Designing a minibinder against archaeal translation initiation factor 1A

The binder, a 94-residue helical protein, covers a surface of archaeal translation initiation factor 1A built from strands and adjoining loops, where basic side chains lie among aliphatic and aromatic ones. All structures and binding outcomes here are computed, not measured.

Target sequence: MGKKKVISEEEIRDMVLPVANDVLGIALRLLGFDRVLVRCQDGHERLCRIRGKMKRRVWIREGDVVLVSPWDFQSDKRGDVIWRYTKGHADWLRKNGYLSIQ

Starting binder: DLIKFLKKMQKEVLKLFEKILEELKKDSKFKDIYKKFKISYDYVIKPGVKDFKDFVKENPNSKKKLLLFFIIFMEDALSIIKFFLKMLIKKLKQ

Folding the sequences together gives this model.
Amino acid sequence: MGKKKVISEEEIRDMVLPVANDVLGIALRLLGFDRVLVRCQDGHERLCRIRGKMKRRVWIREGDVVLVSPWDFQSDKRGDVIWRYTKGHADWLRKNGYLSIQ
Amino acid sequence: DLIKFLKKMQKEVLKLFEKILEELKKDSKFKDIYKKFKISYDYVIKPGVKDFKDFVKENPNSKKKLLLFFIIFMEDALSIIKFFLKMLIKKLKQ
Repeated sequence: MGKKKVISEEEIRDMVLPVANDVLGIALRLLGFDRVLVRCQDGHERLCRIRGKMKRRVWIREGDVVLVSPWDFQSDKRGDVIWRYTKGHADWLRKNGYLSIQ
Repeated sequence: DLIKFLKKMQKEVLKLFEKILEELKKDSKFKDIYKKFKISYDYVIKPGVKDFKDFVKENPNSKKKLLLFFIIFMEDALSIIKFFLKMLIKKLKQ
């Protein structure tokens, strides 16, 4: 069952897309203690928290595409990771013009 | 004054982290712990001190913002220390 690169229409529908002030980014470095450094598409590098729901359910790796919700305080420097995209979803985002960084 | 005190406290955190790194480097048994702690120092603590200096220039009269910045910096520092202690305890039990 090796159809990992092809995403279905249902998977596209369930994919979390950026809204409002959220920004896509690339996980640069896992720091432990529920922190990850993210290079965001808006040009900011943010020290992000991994939310409690995600740290039990999702394994983030360096190079993963993530969705960041910037904090209200120090919004250029800090944020929360609210979603992690699979490789298939990340490829879809690139193909469809949502993501322009590597 | 508040700014001078907060900057002094950040310097003490820097000194603590640098001392921990020095001691970890002495014994190859702790090589992996050293590497992880060094990354936290380089990407969180050192930039946090530098960023505070810039933040003060932009917000010199906002006591609340200065305190909030410092509290967040200390929370990160304490989280790193807690994570490091867990790694040390696990290594010493082996």

The target's strands present Arg29, Leu31, Gly32, Arg35, Leu37, Leu47, Arg49 and Arg78, and its loops present Phe33, Trp71, Phe73, Gln74 and Lys77. The binder faces them with its second and third helices. Each variant is made from, and compared with, the template, meaning the best design so far.

1. Problem: Would the F55V variant be predicted to bind less well than the template? Solution: Yes, far less well. Binder Phe55, in helix 2, rests against target Phe73, whereas the valine variant cannot be placed reliably on the target. A small branched side chain probably cannot replace that aromatic contact.

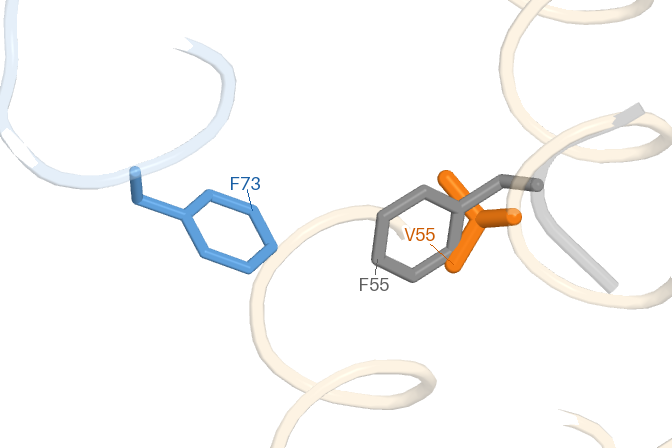
F55V near target Phe73, laid onto the template's pose, with the old side chain gray, the new one orange and target residues blue. These views use one predicted model apiece and draw its polar contacts as dashes; some don't hold up in repeat predictions, and the text doesn't count them.

2. Problem: Could I80M, in helix 3, give a tighter predicted hold? Solution: Yes, a tighter hold. Both side chains touch target Phe33, but binder Ser40 and Val44 now meet that ring too, and Ser40 hydrogen-bonds to the backbone of target Leu31. Flexible methionine may let both helices settle around the ring. This variant becomes the template.

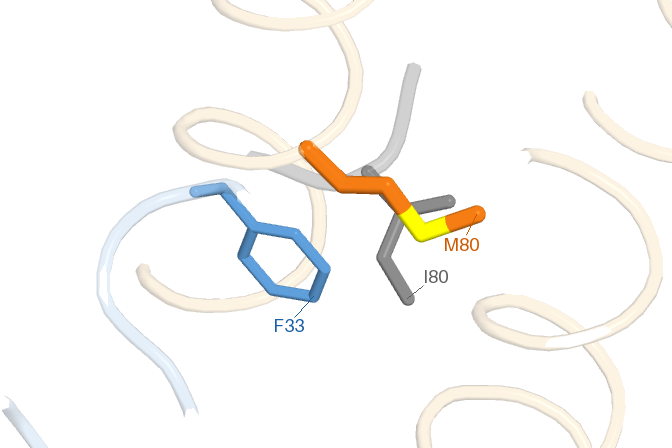
I80M beside target Phe33.

3. Problem: Should S40D, in helix 2, be expected to bind worse than the template? Solution: Yes, far worse. Aspartate still touches target Phe33 but loses serine's hydrogen bond to the Leu31 backbone. A charged carboxylate probably suits this greasy spot less than a small hydroxyl does.

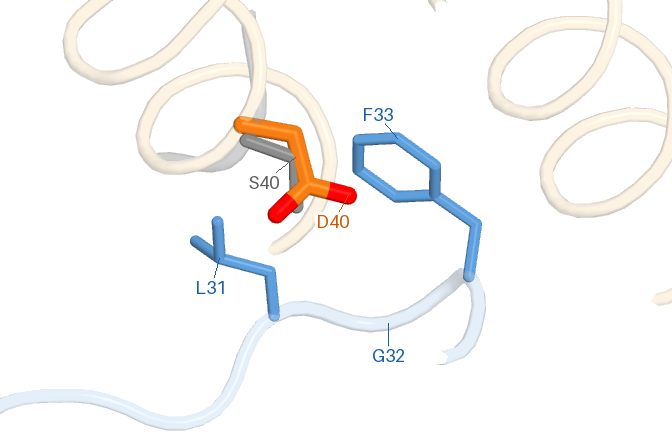
S40D with target Leu31, Gly32 and Phe33.

4. Problem: Do M80F and F83E together reduce predicted affinity? Solution: Yes, it seems to fall sharply. In the template, both helix 3 residues contact target Phe33, and Phe83 also covers Gly32. The variant yields no trustworthy complex. Crowding at 80 or charge at 83 could be responsible, but the pair cannot tell us which.

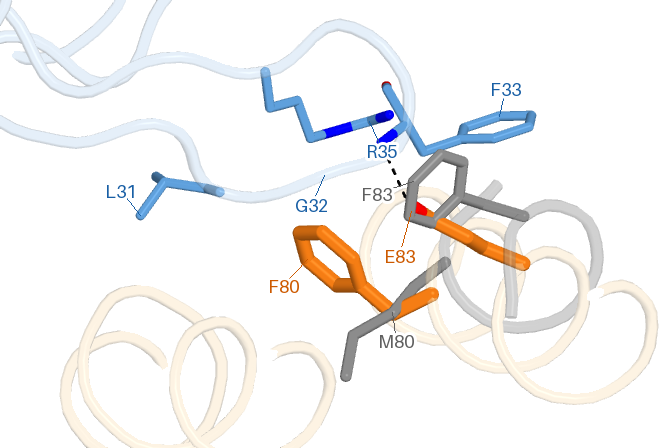
M80F and F83E with target Leu31, Gly32, Phe33 and Arg35.

5. Problem: How does modelled binding shift, if at all, with S79K? Solution: It shifts far downward. Binder Ser79, in helix 3, touches target Phe33, while the lysine variant has no dependable placement. A long, positive side chain is plausibly unwelcome so near target Arg35.

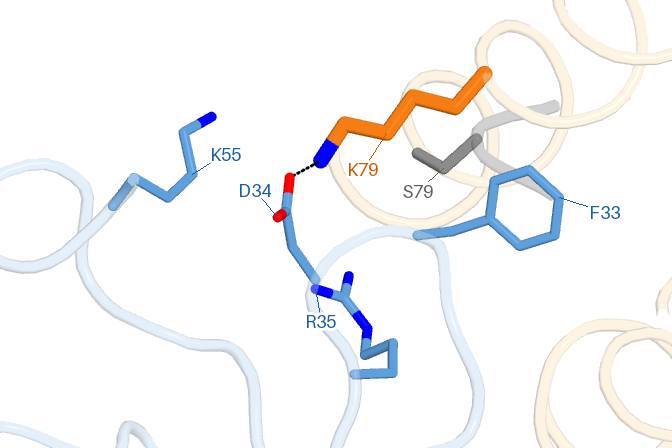
S79K with target Phe33, Asp34, Arg35 and Lys55.

6. Problem: Would the variant with I39W and S79Y be predicted to bind less well? Solution: Yes, much less well. Binder Ile39, in helix 2, only grazes target Arg29 and Leu31, and Ser79 lies against Phe33. With two large rings added, the binder's position becomes uncertain. Either might be too bulky.

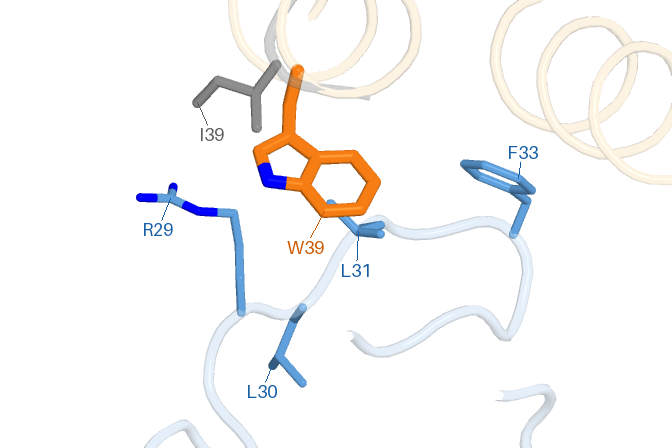
I39W laid onto the template's pose, near target Arg29, Leu30, Leu31 and Phe33.

7. Problem: Could F69S with F83Q, both in helix 3, tighten the computed hold? Solution: No, it is far looser. Position 69 keeps target Phe73 but loses Gln74, and position 83 keeps Phe33 but loses Gly32. Binder Val44 and Ser79 also leave Phe33, and Tyr43 leaves Leu37. New contacts with target Leu31 and a hydrogen bond from Ser79 to Arg35 apparently cannot make up for removing two aromatic rings, though neither loss is tested alone.

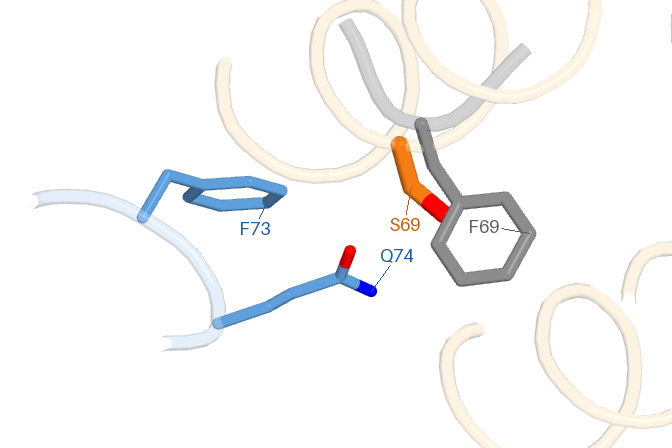
F69S beside target Phe73 and Gln74.

8. Problem: Should we expect D76E to bind worse than the template? Solution: Yes, far worse. Binder Asp76, in helix 3, forms salt bridges with target Arg35 and Arg78, yet the glutamate variant gives no convincing arrangement. The charge is unchanged, so the site probably needs a carboxylate at aspartate's shorter reach.

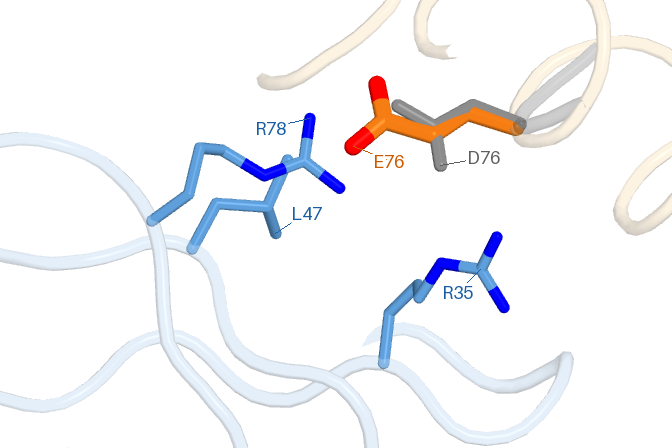
D76E laid onto the template's pose, with target Arg35, Leu47 and Arg78.

9. Problem: Does Y43D, in helix 2, reduce computed affinity? Solution: Yes, it seems to drop steeply. Tyrosine spans target Arg29, Leu31 and Leu37, while aspartate makes no lasting contact, and binder Val44 loses target Phe33. Despite the arginine, this patch appears to want a broad ring more than a short acid.

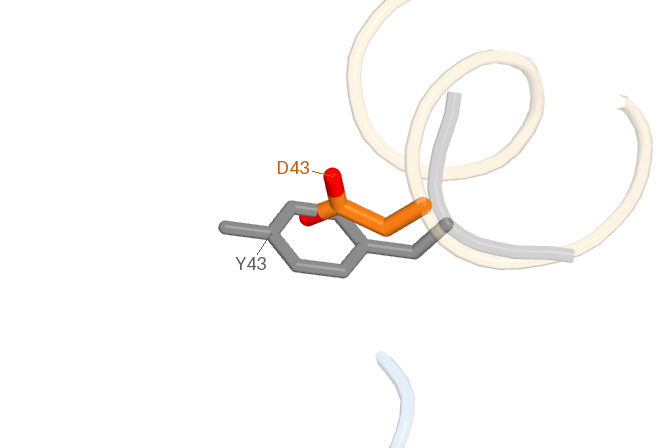
Y43D, with the template laid onto the variant's pose and no target residue close enough to be drawn.

10. Problem: Which way, if any, does predicted binding move with M80V? Solution: It moves downward. Valine still touches target Phe33, but the hydrogen bond from binder Ser40 to the Leu31 backbone disappears. The starting isoleucine also lacks that bond, suggesting that methionine's longer, unbranched chain seats the binder better.

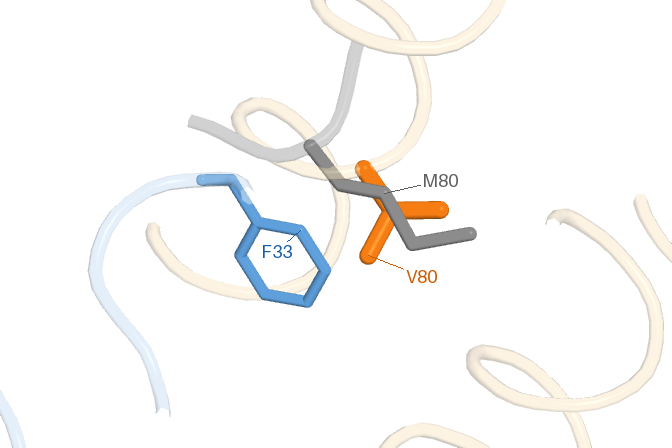
M80V beside target Phe33.

11. Problem: Would L68M be predicted to bind less well? Solution: No, about as well. Leucine and methionine both lean on target Phe73 from helix 3, so either of these similarly sized nonpolar residues seems adequate. The template keeps Leu68.

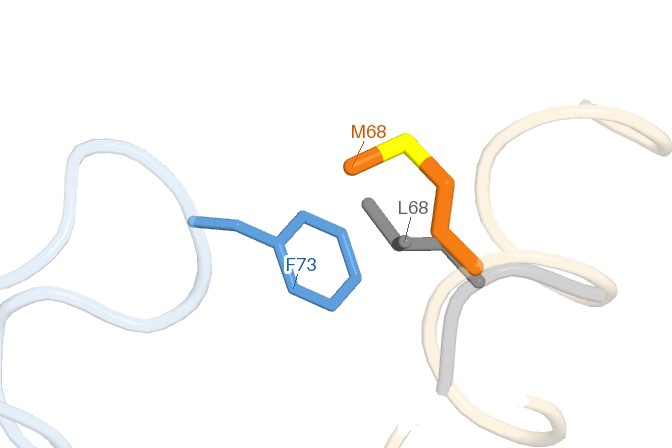
L68M beside target Phe73.

12. Problem: Could D76A with F83V give a tighter modelled hold? Solution: No, a much looser one. Alanine cannot form the salt bridges to target Arg35 and Arg78, and valine lacks the ring that covers Gly32 and Phe33. No credible complex emerges, and we cannot divide the blame between the substitutions.

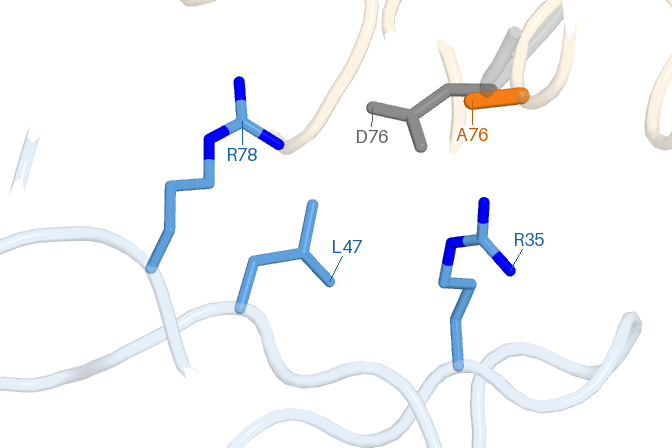
D76A with target Arg35, Leu47 and Arg78.

13. Problem: Should Y43D with M80L be expected to bind worse? Solution: Yes, far worse. Position 43 lets go of target Arg29, Leu31 and Leu37, position 80 lets go of Phe33, and the binder shifts on the target. Y43D alone is already very damaging in the predictions, so this says little about leucine.

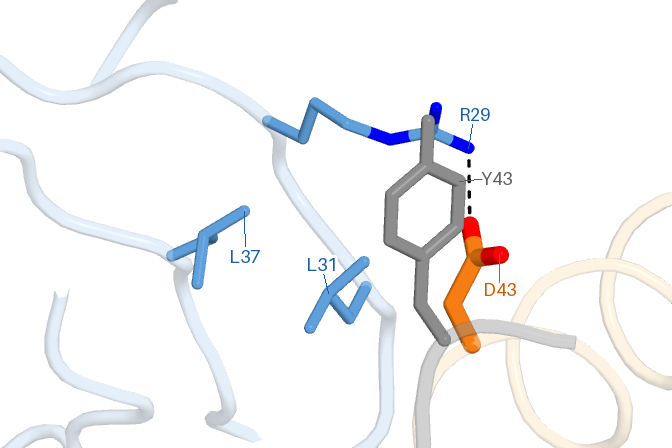
Y43D with target Arg29, Leu31 and Leu37.

14. Problem: Do E75D and M80F reduce predicted affinity? Solution: Yes, it seems to decrease greatly. In the template, Glu75 of helix 3 forms a salt bridge with target Arg49, and Met80 meets Phe33. The variant's placement is unreliable. Aspartate may fall short of the arginine, or phenylalanine may crowd Phe33. Both variants carrying M80F fare badly, but neither isolates it.

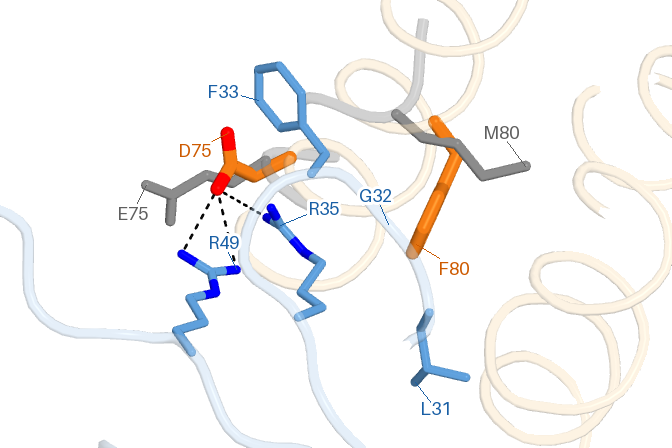
E75D and M80F with target Leu31, Gly32, Phe33, Arg35 and Arg49.

15. Problem: How does computed binding shift, if at all, with I72N and S79D, both in helix 3? Solution: It shifts upward. Binder Ile72 touches target Trp71 and Phe73; Asn72 keeps Trp71, gives up Phe73 and makes a backbone hydrogen bond with Arg49. Asp79 retains serine's contact with Phe33 and adds a salt bridge to Arg35. Binder Asp76 gains a salt bridge to Arg49 and Asp51 draws against target Lys77, while binder Lys65 leaves Phe73. A richer polar network around the arginines probably explains the gain, though neither substitution can claim it alone. Both enter the template.

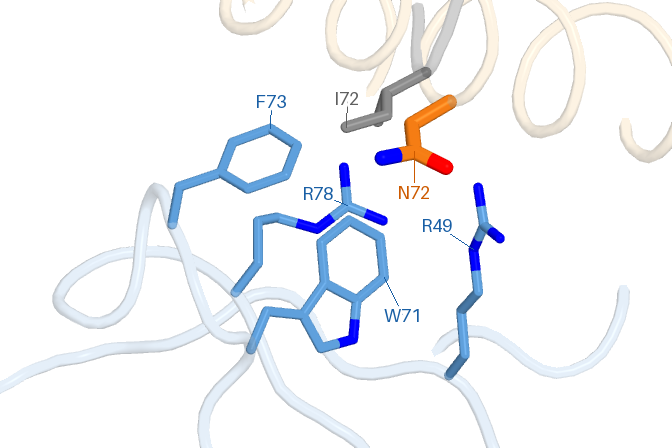
I72N with target Arg49, Trp71, Phe73 and Arg78.

16. Problem: Would F30L be predicted to bind less well? Solution: No, about as well. Position 30 lies in a binder loop, and neither side chain keeps contact with the target, which likely explains the indifference. The template retains Phe30.

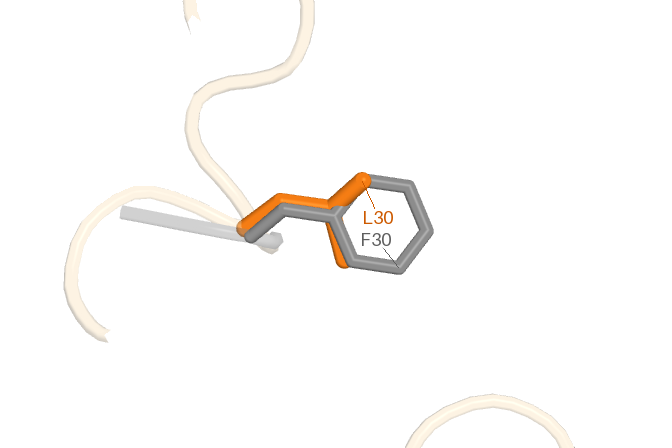
F30L, with no target residue close enough to be drawn.

The best design overall is variant 15, carrying I80M, I72N and S79D. It is predicted to bind far better than the starting binder, with a confidently modelled interface.

Final binder: DLIKFLKKMQKEVLKLFEKILEELKKDSKFKDIYKKFKISYDYVIKPGVKDFKDFVKENPNSKKKLLLFFINFMEDALDMIKFFLKMLIKKLKQ

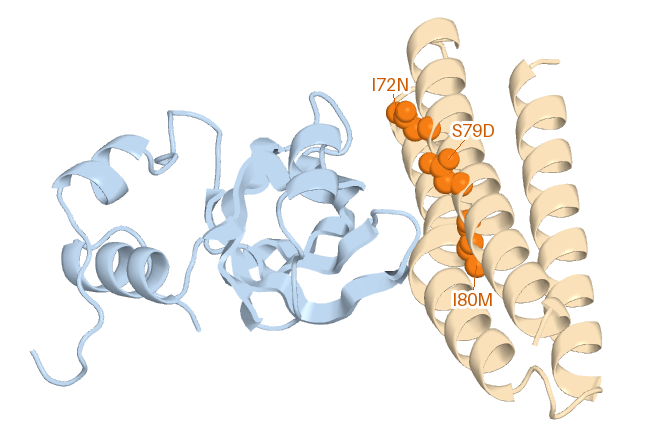
The final complex, with the target pale blue, the binder pale orange and the side chains that differ from the start as orange spheres.

What does this target want from a binder? The predictions favor nonpolar cover for its two exposed phenylalanines. Around target Phe33, that means flexible Met80 along with Val44 and Phe83, supported by small Ser40 bonding to the Leu31 backbone. Around target Phe73, it means aromatic Phe55, Phe69, and leucine or methionine at 68. Binder Tyr43 supplies a broad ring across Arg29, Leu31 and Leu37. The rings at 69 and 83 look worth keeping, although they are only changed in combinations.

For the basic residues, the predictions favor well-placed acids: Asp76 among target Arg35, Arg49 and Arg78, Glu75 at Arg49, Asp51 at Lys77, and Asp79 at Arg35, introduced together with polar Asn72. They disfavor aspartate at 40 or 43, valine at 55 or 80, lysine at 79 and the longer glutamate at 76. Added aromatic bulk at 39, 79 or 80 is suspect, on the evidence of paired substitutions only.